# Reshaping a minibinder against NinB

The target is NinB, a recombination protein from Morganellaceae, and the sequence used here may cover just one domain.

Target sequence: MEADFLFHESTKNTAWQHLKEVLATNQPHRIIIKPWKSNRSLSQNSLMWMWNDDISKAVNKISTEHLSKDEIHEYLKELFCPVKTISVMGVVREVKSTKLLDADEMTFYLRRVEVWCVDRGIKIRIPENSDYHRRRLDNE

The binder has 63 residues and begins as: MPSPEERRRFAEARRQAEEFIRRYPGLSPEERRRLLRKARIFAYLGGGIHIENLPEFERFLRQ

Structure prediction before any mutation:
């Protein structure tokens, strides 16, 4: 993940040297050029972990025990994550894993977590540049 | 810093979790500690362990 560099008038010679090295391999390559000012959206998975951290901090302000973001994650999965079936070494198992959710399922999961937080007065962040934010607007 | 009300809520969640886990036979000491921790988390975050949420609680313990 490493041919990610600033392409600018001041760096063009360096970029050209890199391209020449790639050409010397005589192998086809894919080049992806993106605007430097990052407009990468915050993924739903990253937002989920941001929220787990926000929830952990909020709960820990009132808790006599420290609840980690991982423990919050396990609890919220039980409440809101749909069950998926997987095969592990030929044995069928039912699991709740957010890694198995498609984008629409993740949006639904996050919406339930958001409602859960609102009901409890827990403040979570919803960045305008997040995939979740955009998906909420499209579905409303 | 927990208020007196919050301390009471945590103490109740702890007591409820201990009562529930006491009924589980055949637990190793490590399993008992793990399940007790999970039961306390569920009771605290879910506002207790009740007949209405017992299926969710038991699934959470089995995770």
């Amino acid at each position: 993940m490493e041919a990610d560099f600033l392409f600018h008038e001041s760096t063009k010679n360096t970029a050209w040297q890199h391209l020449k090295e790639v050409l010397a391999t005589n192998q086809p390559h894919r080049i992806i050029i993106k605007p430097w000012k990052s407009n990468r959206s915050l993924s739903q998975n990253s937002l989920m972990w941001m929220w787990n951290d926000d929830i952990s901090k909020a709960v820990n302000k009132i808790s006599t025990e420290h609840l980690s973001k991982d423990e919050i994650h396990e609890y919220l999965k039980e409440l809101f994550c749909p069950v998926k079936t997987i095969s592990v070494m030929g044995v069928v198992r039912e699991v709740k894993s957010t890694k198995l959710l498609d984008a629409d399922e993740m949006t639904f999961y996050l919406r339930r977590v958001e409602v859960w937080c609102v009901d409890r007065g827990i403040k979570i962040r919803i960045p305008e540049n997040s995939d979740y934010h955009r998906r909420r607007l499209d579905n409303e | 810093m927990p208020s007196p009300e919050e301390r009471r809520r945590f103490a109740e969640a702890r007591r409820q979790a201990e009562e529930f886990i006491r009924r589980y036979p055949g637990l190793s000491p490590e399993e008992r500690r793990r399940l007790l921790r999970k039961a306390r988390i569920f009771a605290y975050l879910g506002g207790g362990i009740h007949i209405e949420n017992l299926p969710e609680f038991e699934r959470f313990l089995r995770q």

The site on the target includes the helical residues V59, E71, I72, E74, Y75, E78 and L79, along with a loop running from S63 to L67. Every structure and outcome here comes from computation, and none from experiment. Each trial mutates the best design so far, called the parent sequence, and is compared with it.

## Helix 2 and its surroundings

Trial 1 changes Y to N at position 44 and L to V at position 45. In the binder's helix 2, Y44 rests on target V59, and L45 nestles among target V59, L67, I72 and Y75. Set against the parent sequence, the variant's predicted binding is worse. No reliable placement on the target emerges. Shrinking both side chains probably leaves this hydrophobic patch poorly covered, though either mutation could be responsible.

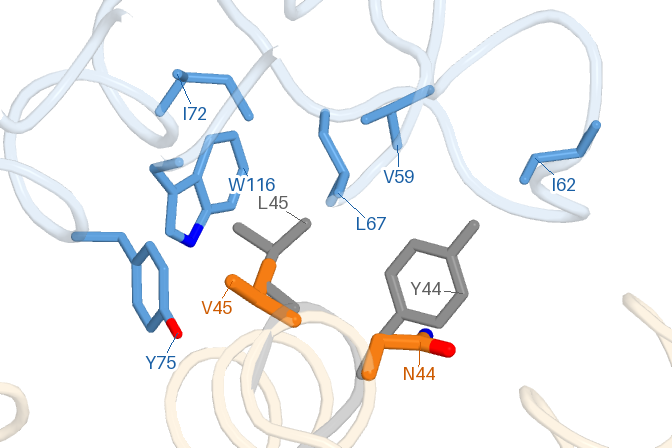
Y44N and L45V, overlaid on the parent's pose near target V59, L67, I72 and Y75, with old side chains gray, new ones orange and target residues blue. Dashes in these pictures mark polar contacts in a single prediction; some don't hold up in repeat predictions, and the text doesn't count them.

Trial 2 changes L to V at position 35, a helix 2 residue with no lasting target contact. Predicted binding is impaired, and the model cannot settle on a complex. The contacts do not explain this, but valine suits helices less well than leucine and may unsettle the binder's fold.

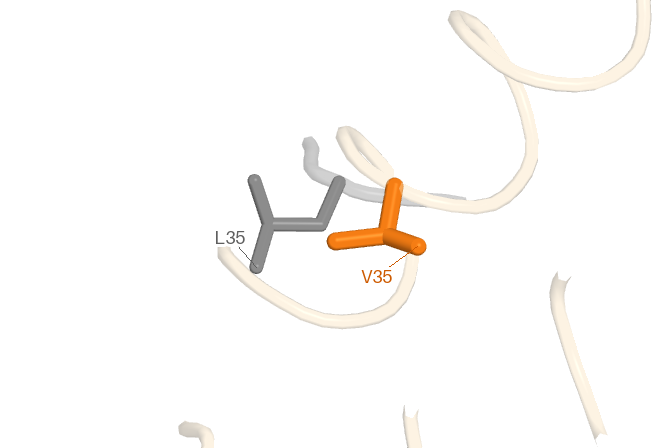
L35V, overlaid on the parent's pose, with no target residue near enough to show.

Trial 3 changes H to N at position 50, a binder loop residue that stays clear of the target. Computed binding holds about steady, so the parent stays. N50 is equally uninvolved. Elsewhere, binder F10 meets target E65, and binder Q63 loses its hydrogen bond to target E78, with little apparent net effect.

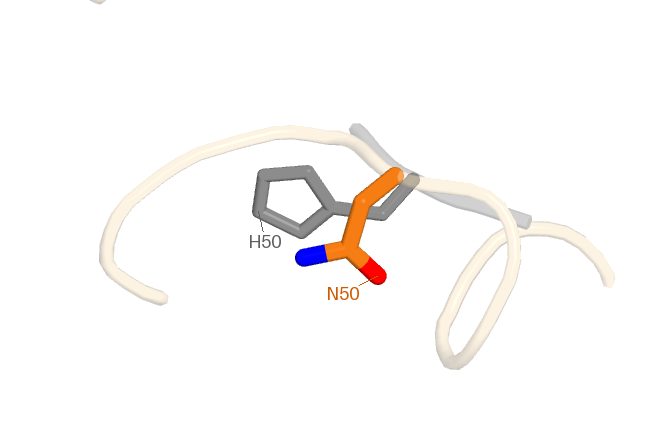
H50N, with no target residue within drawing range.

Trial 4 changes R to A at position 9 and L to E at position 45. Binder R9, in helix 1, has no regular target partner, while L45 fills the hydrophobic patch. Under these mutations, modelled binding is worse, with no dependable pose. Burying a carboxylate among nonpolar side chains is costly, which makes E45 the likelier cause, although it is not tested alone.

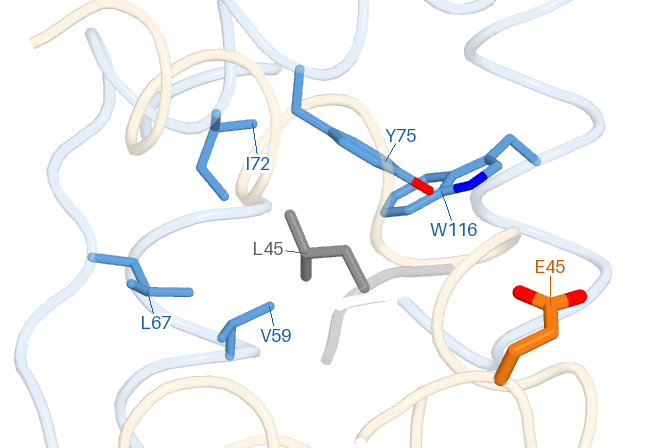
L45E, overlaid on the parent's pose among target V59, L67, I72 and Y75.

## The rim of the site and the binder's framework

Trial 5 changes Y to I at position 44 and E to Q at position 56. Binder Y44 lies on target V59, and E56, in helix 3, only grazes target E78. The pair is predicted to make a far tighter binder, and the variant becomes the parent sequence.

I44 now leans on target E65 and Q56 on target E78, while binder I41 loses touch with target L67. Replacing an acid with a neutral amide plausibly relieves repulsion from E78, and compact isoleucine may fit beside the target loop better than tyrosine. Their separate contributions are unknown.

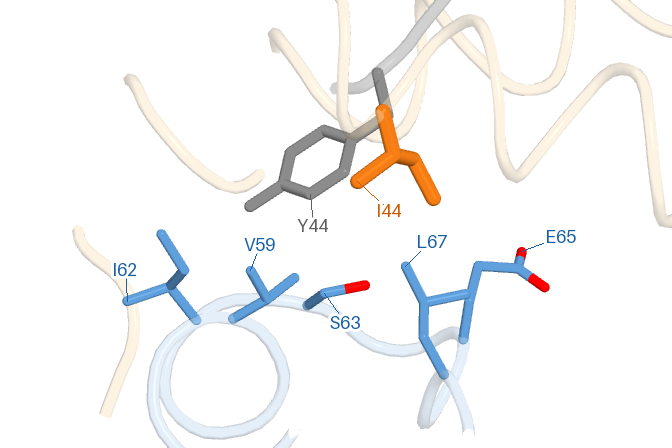
Y44I beside target V59, S63, E65 and L67.

Trial 6 applies H to N at position 50 to the new parent, where that histidine still has no target partner. The mutation is predicted to roughly preserve affinity and is not kept. N50 finds no partner either, and an added contact between binder Q56 and target L79 brings no evident benefit.

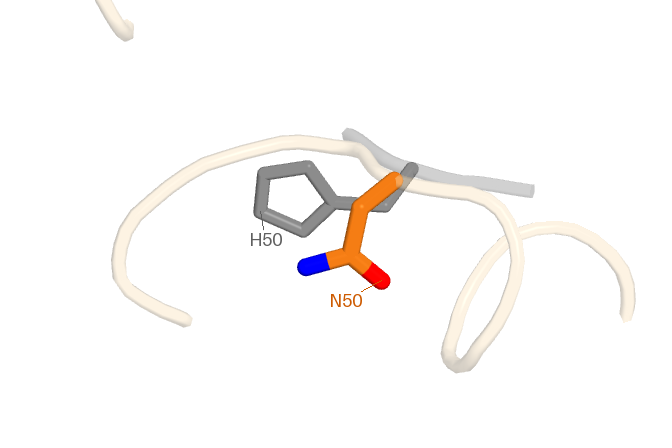
H50N, with no target residue close by.

Trial 7 changes Q to L at position 16, in helix 1, and I to V at position 49, in a loop. Neither binder residue has a persistent target contact. The variant's computed binding is better, and both mutations are carried forward.

The new side chains also stay off the target. However, binder I44 gains target L67 and binder Q56 gains target L79, while binder P2 and F10 leave target I62 and binder R14 loses a salt bridge to target E65. A small shift in the binder's fold or seating could be responsible, but the contacts give no clear cause.

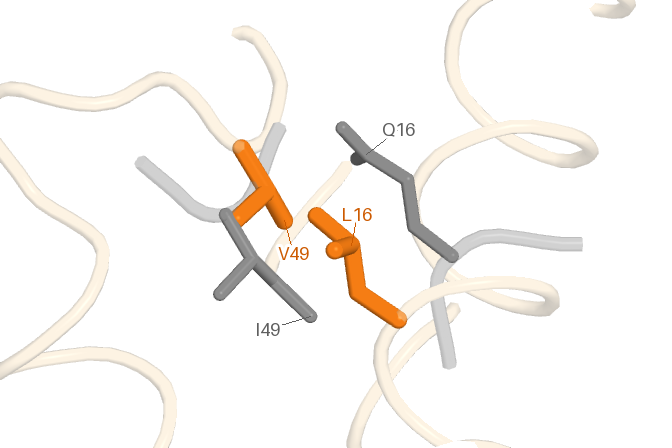
Q16L and I49V, with the old binder overlaid on the new pose and no target residue near enough to show.

Trial 8 changes E to F at position 6 and I to L at position 44. Binder E6 brushes target S63 and T64, and I44 sits against target E65 and L67. Predicted binding is severely impaired.

F6 makes no stable contact. L44 keeps both partners and adds target V59 and S63, while binder R59 comes near the like-charged target K96. Touching more residues evidently does not guarantee a better prediction. Leucine's different branching or an exposed phenylalanine might be the problem.

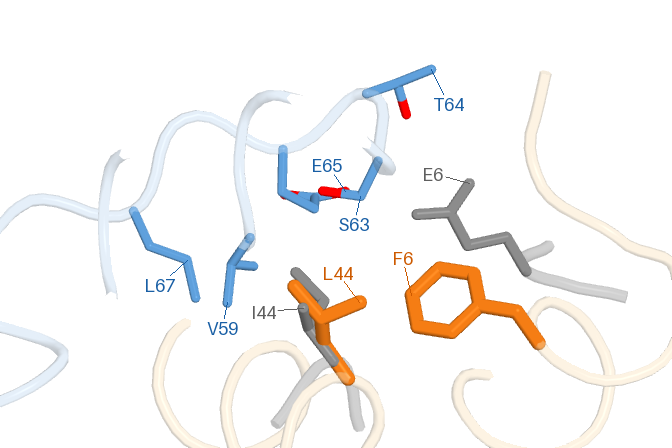
E6F and I44L near target V59, S63, T64, E65 and L67.

Trial 9 changes I to V at position 41, where the binder's helix 2 presses on target E71. Computed binding is higher, and this variant takes over as the parent sequence. V41 touches both target L67 and E71, and binder P2 reaches target T64. Because this mutation stands alone, the gain belongs to it. Removing one carbon may let the helix settle more snugly.

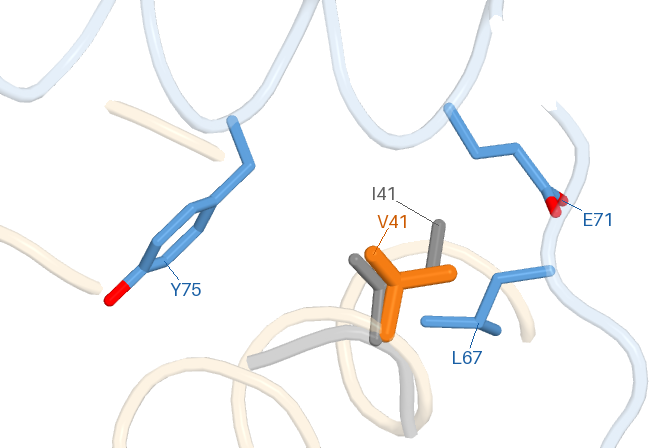
I41V next to target L67, E71 and Y75.

Trial 10 changes H to N at position 50, still away from the target in this parent. Modelled binding is essentially unaffected, and H50 stays. The asparagine again makes no lasting contact, which suggests that this loop position accepts either polar side chain.

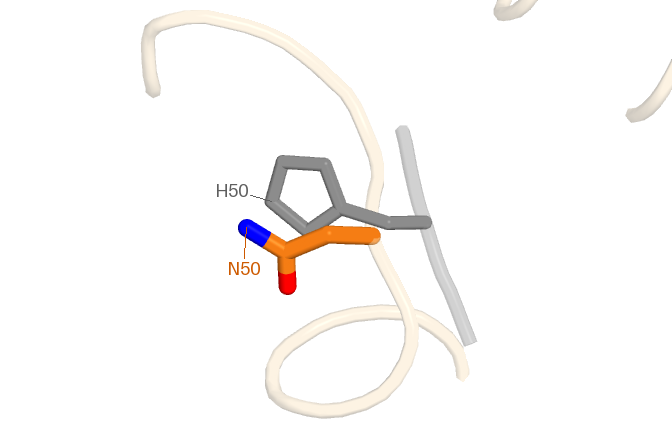
H50N, with no target residue in range.

Trial 11 changes E to L at position 6 and Y to N at position 24. Binder E6 skims target S63, and Y24 sits in a loop off the interface. The pair is expected to make the binder neither appreciably tighter nor looser, so it is set aside. L6 rests on target S63, N24 remains unengaged, and binder L45 adds target W116. A leucine against a small polar residue probably offers little hydrophobic benefit.

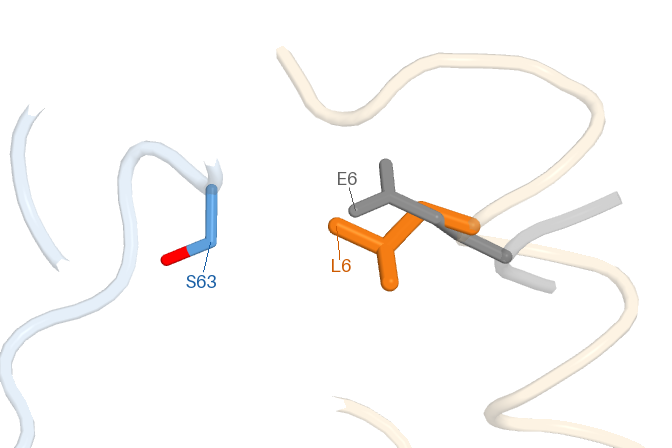
E6L beside target S63.

## Where helices 2 and 3 meet the target

Trial 12 changes R to E at position 37 and F to Y at position 60. Binder R37 forms salt bridges with target E65 and E71 and a hydrogen bond to the backbone of target H66. Binder F60 lies across target E74, Y75 and E78. The pair is predicted to reduce affinity sharply, and no trustworthy complex appears. Placing an acid between two target acids is the likeliest cause, though tyrosine's added hydroxyl may contribute.

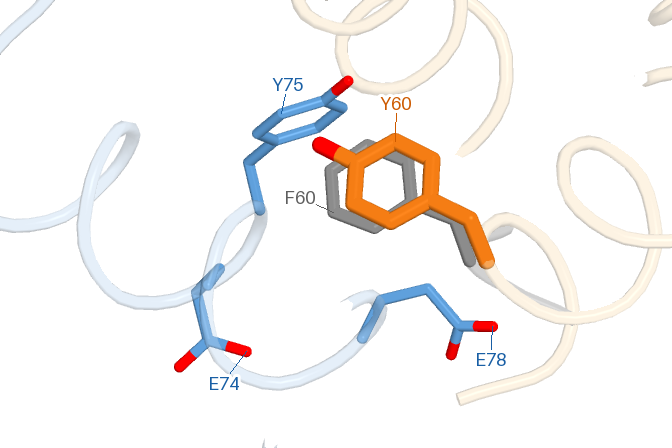
F60Y against target E74, Y75 and E78.

Trial 13 changes Q to L at position 56 and F to W at position 60. Both binder residues touch target E78, and F60 also covers target E74 and Y75. Against the parent sequence, predicted binding is far worse. The binder adopts another pose, in which neither new residue holds a target contact. Losing a polar side chain beside E78 while enlarging the nearby ring may disfavor the original seating of helix 3.

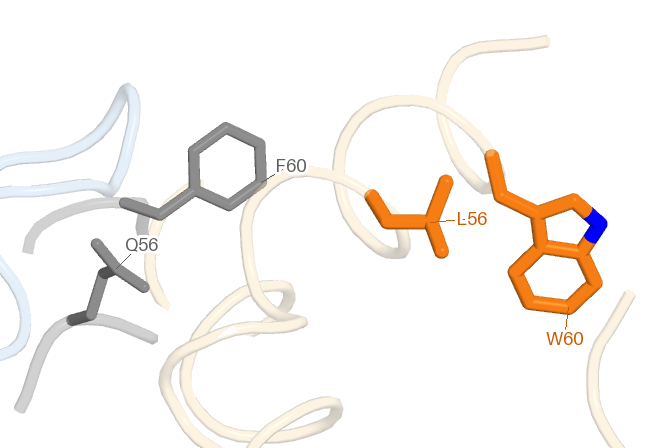
Q56L and F60W, with the old binder overlaid on the new pose and no target residue near enough to show.

Trial 14 changes L to E at position 45 and F to I at position 60. These binder residues share target Y75, with L45 in the hydrophobic patch and F60 along the target helix. Computed binding is heavily impaired, and the binder's placement becomes uncertain. As in trial 4, a charge faces nonpolar surroundings, and here the flat ring at position 60 is lost too.

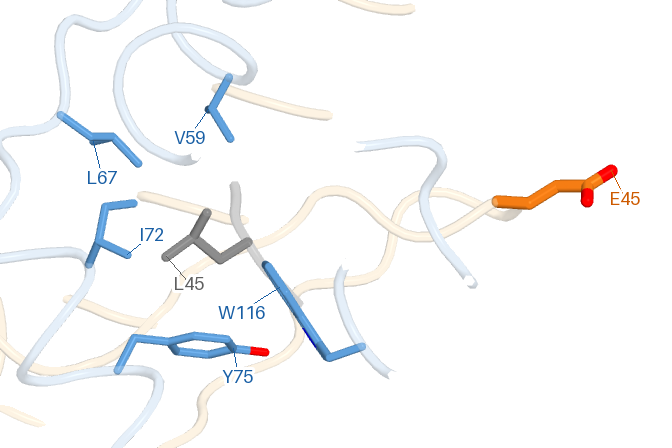
L45E, overlaid on the parent's pose near target V59, L67, I72, Y75 and W116.

Trial 15 changes L to W at position 45 and Q to H at position 56. Binder L45 contacts target V59, L67, I72 and Y75, and Q56 contacts target E78. Modelled binding is much lower, without a convincing pose. Tryptophan is hydrophobic but may be too bulky for the space leucine occupies. An effect of the histidine cannot be excluded.

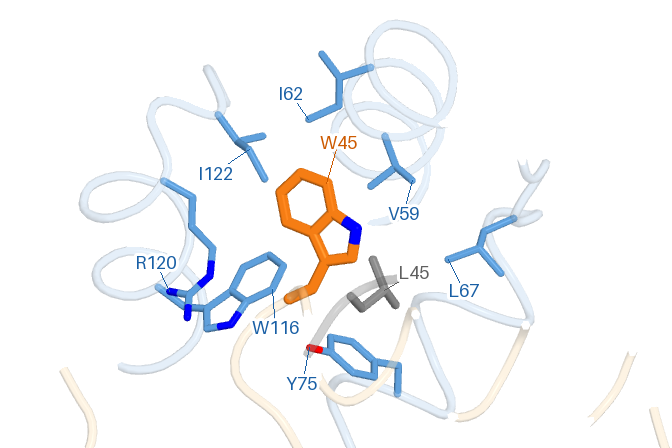
L45W near target V59, L67, Y75, W116 and R120.

Trial 16 changes R to K at position 59 and F to W at position 60. Binder R59 forms a salt bridge with target E78, next to where F60 lies on the target helix. Under this pair, predicted binding is worse.

K59 keeps the salt bridge but sits near the positive target K96, and W60 retains all of phenylalanine's partners. Binder E6 gains a hydrogen bond to target S63, and binder Q63 touches target E78. Charge repulsion or a poorer ring fit may outweigh those additions. Since tryptophan stays on the site here, it alone is unlikely to explain the changed pose in trial 13.

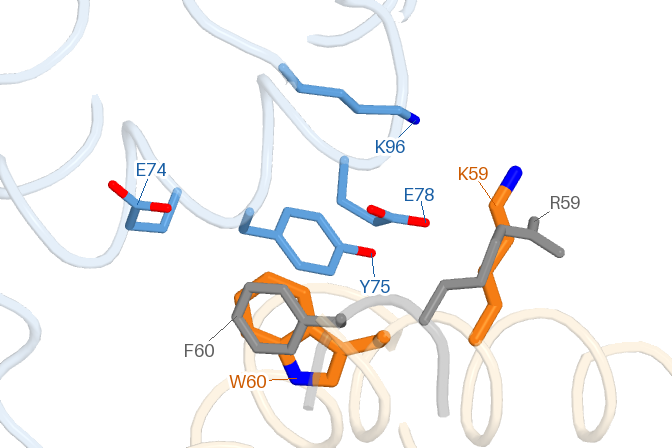
R59K and F60W near target E74, Y75, E78 and K96.

Trial 17 changes R to F at position 37 and F to R at position 60. Binder R37 bridges target E65 and E71, while F60 covers target E74, Y75 and E78. The exchange is expected to make a far looser binder, and the model finds no firm placement. Although the composition is unchanged, phenylalanine cannot form the salt bridges, and flexible arginine probably replaces the ring poorly despite the nearby acids.

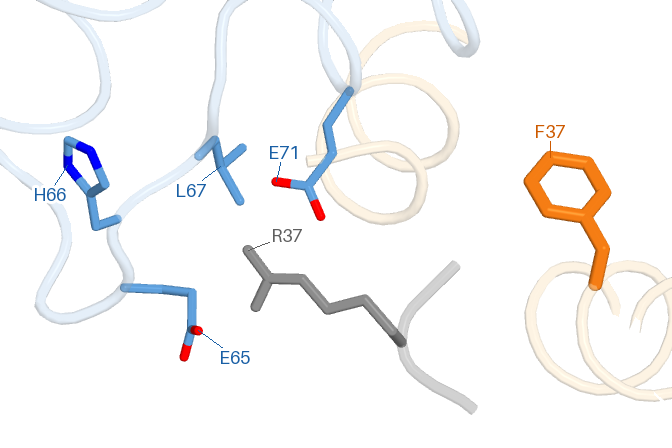
R37F, overlaid on the parent's pose near target E65, H66, L67 and E71.

## What the NinB site asks of a binder

The best design is the trial 9 variant, which carries Q16L, I41V, Y44I, I49V and E56Q. It is predicted to bind far better than the starting design, and its interface is modelled with confidence.

Final sequence: MPSPEERRRFAEARRLAEEFIRRYPGLSPEERRRLLRKARVFAILGGGVHIENLPQFERFLRQ

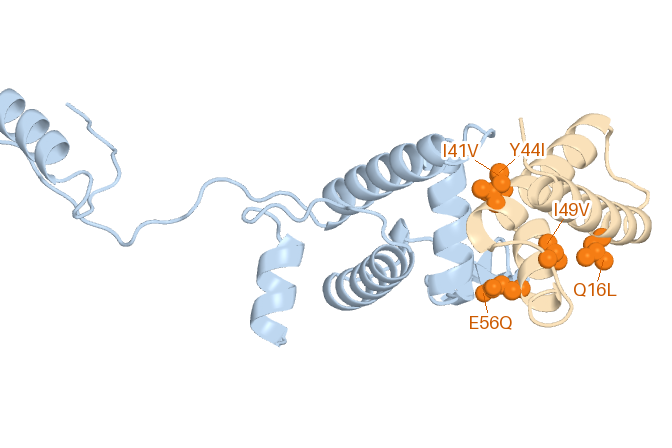
The final complex, with the target pale blue, the binder pale orange and side chains that differ from the start as orange spheres.

The predictions favor a hydrophobic center bordered by residues that complement the target's acids. On binder helix 2, L45 fills the patch formed by target V59, L67, I72 and Y75, while F42 and the backbone of G46 also engage target Y75. The compact, branched binder residues V41 and I44 fit alongside target L67. Binder R37 pairs with target E65 and E71, and binder R40 with target E65. On helix 3, the favored arrangement places neutral, polar Q56 and positive R59 by target E78, with F60 lying across target E74, Y75 and E78.

The predictions argue against a smaller, charged or much larger side chain at binder position 45, against losing the arginine at 37 or the phenylalanine at 60, and against acids facing target acids. These lessons come from paired mutations, so individual effects remain inferences. Away from the interface, binder position 50 tolerates asparagine, but position 35 is better left as leucine than changed to valine.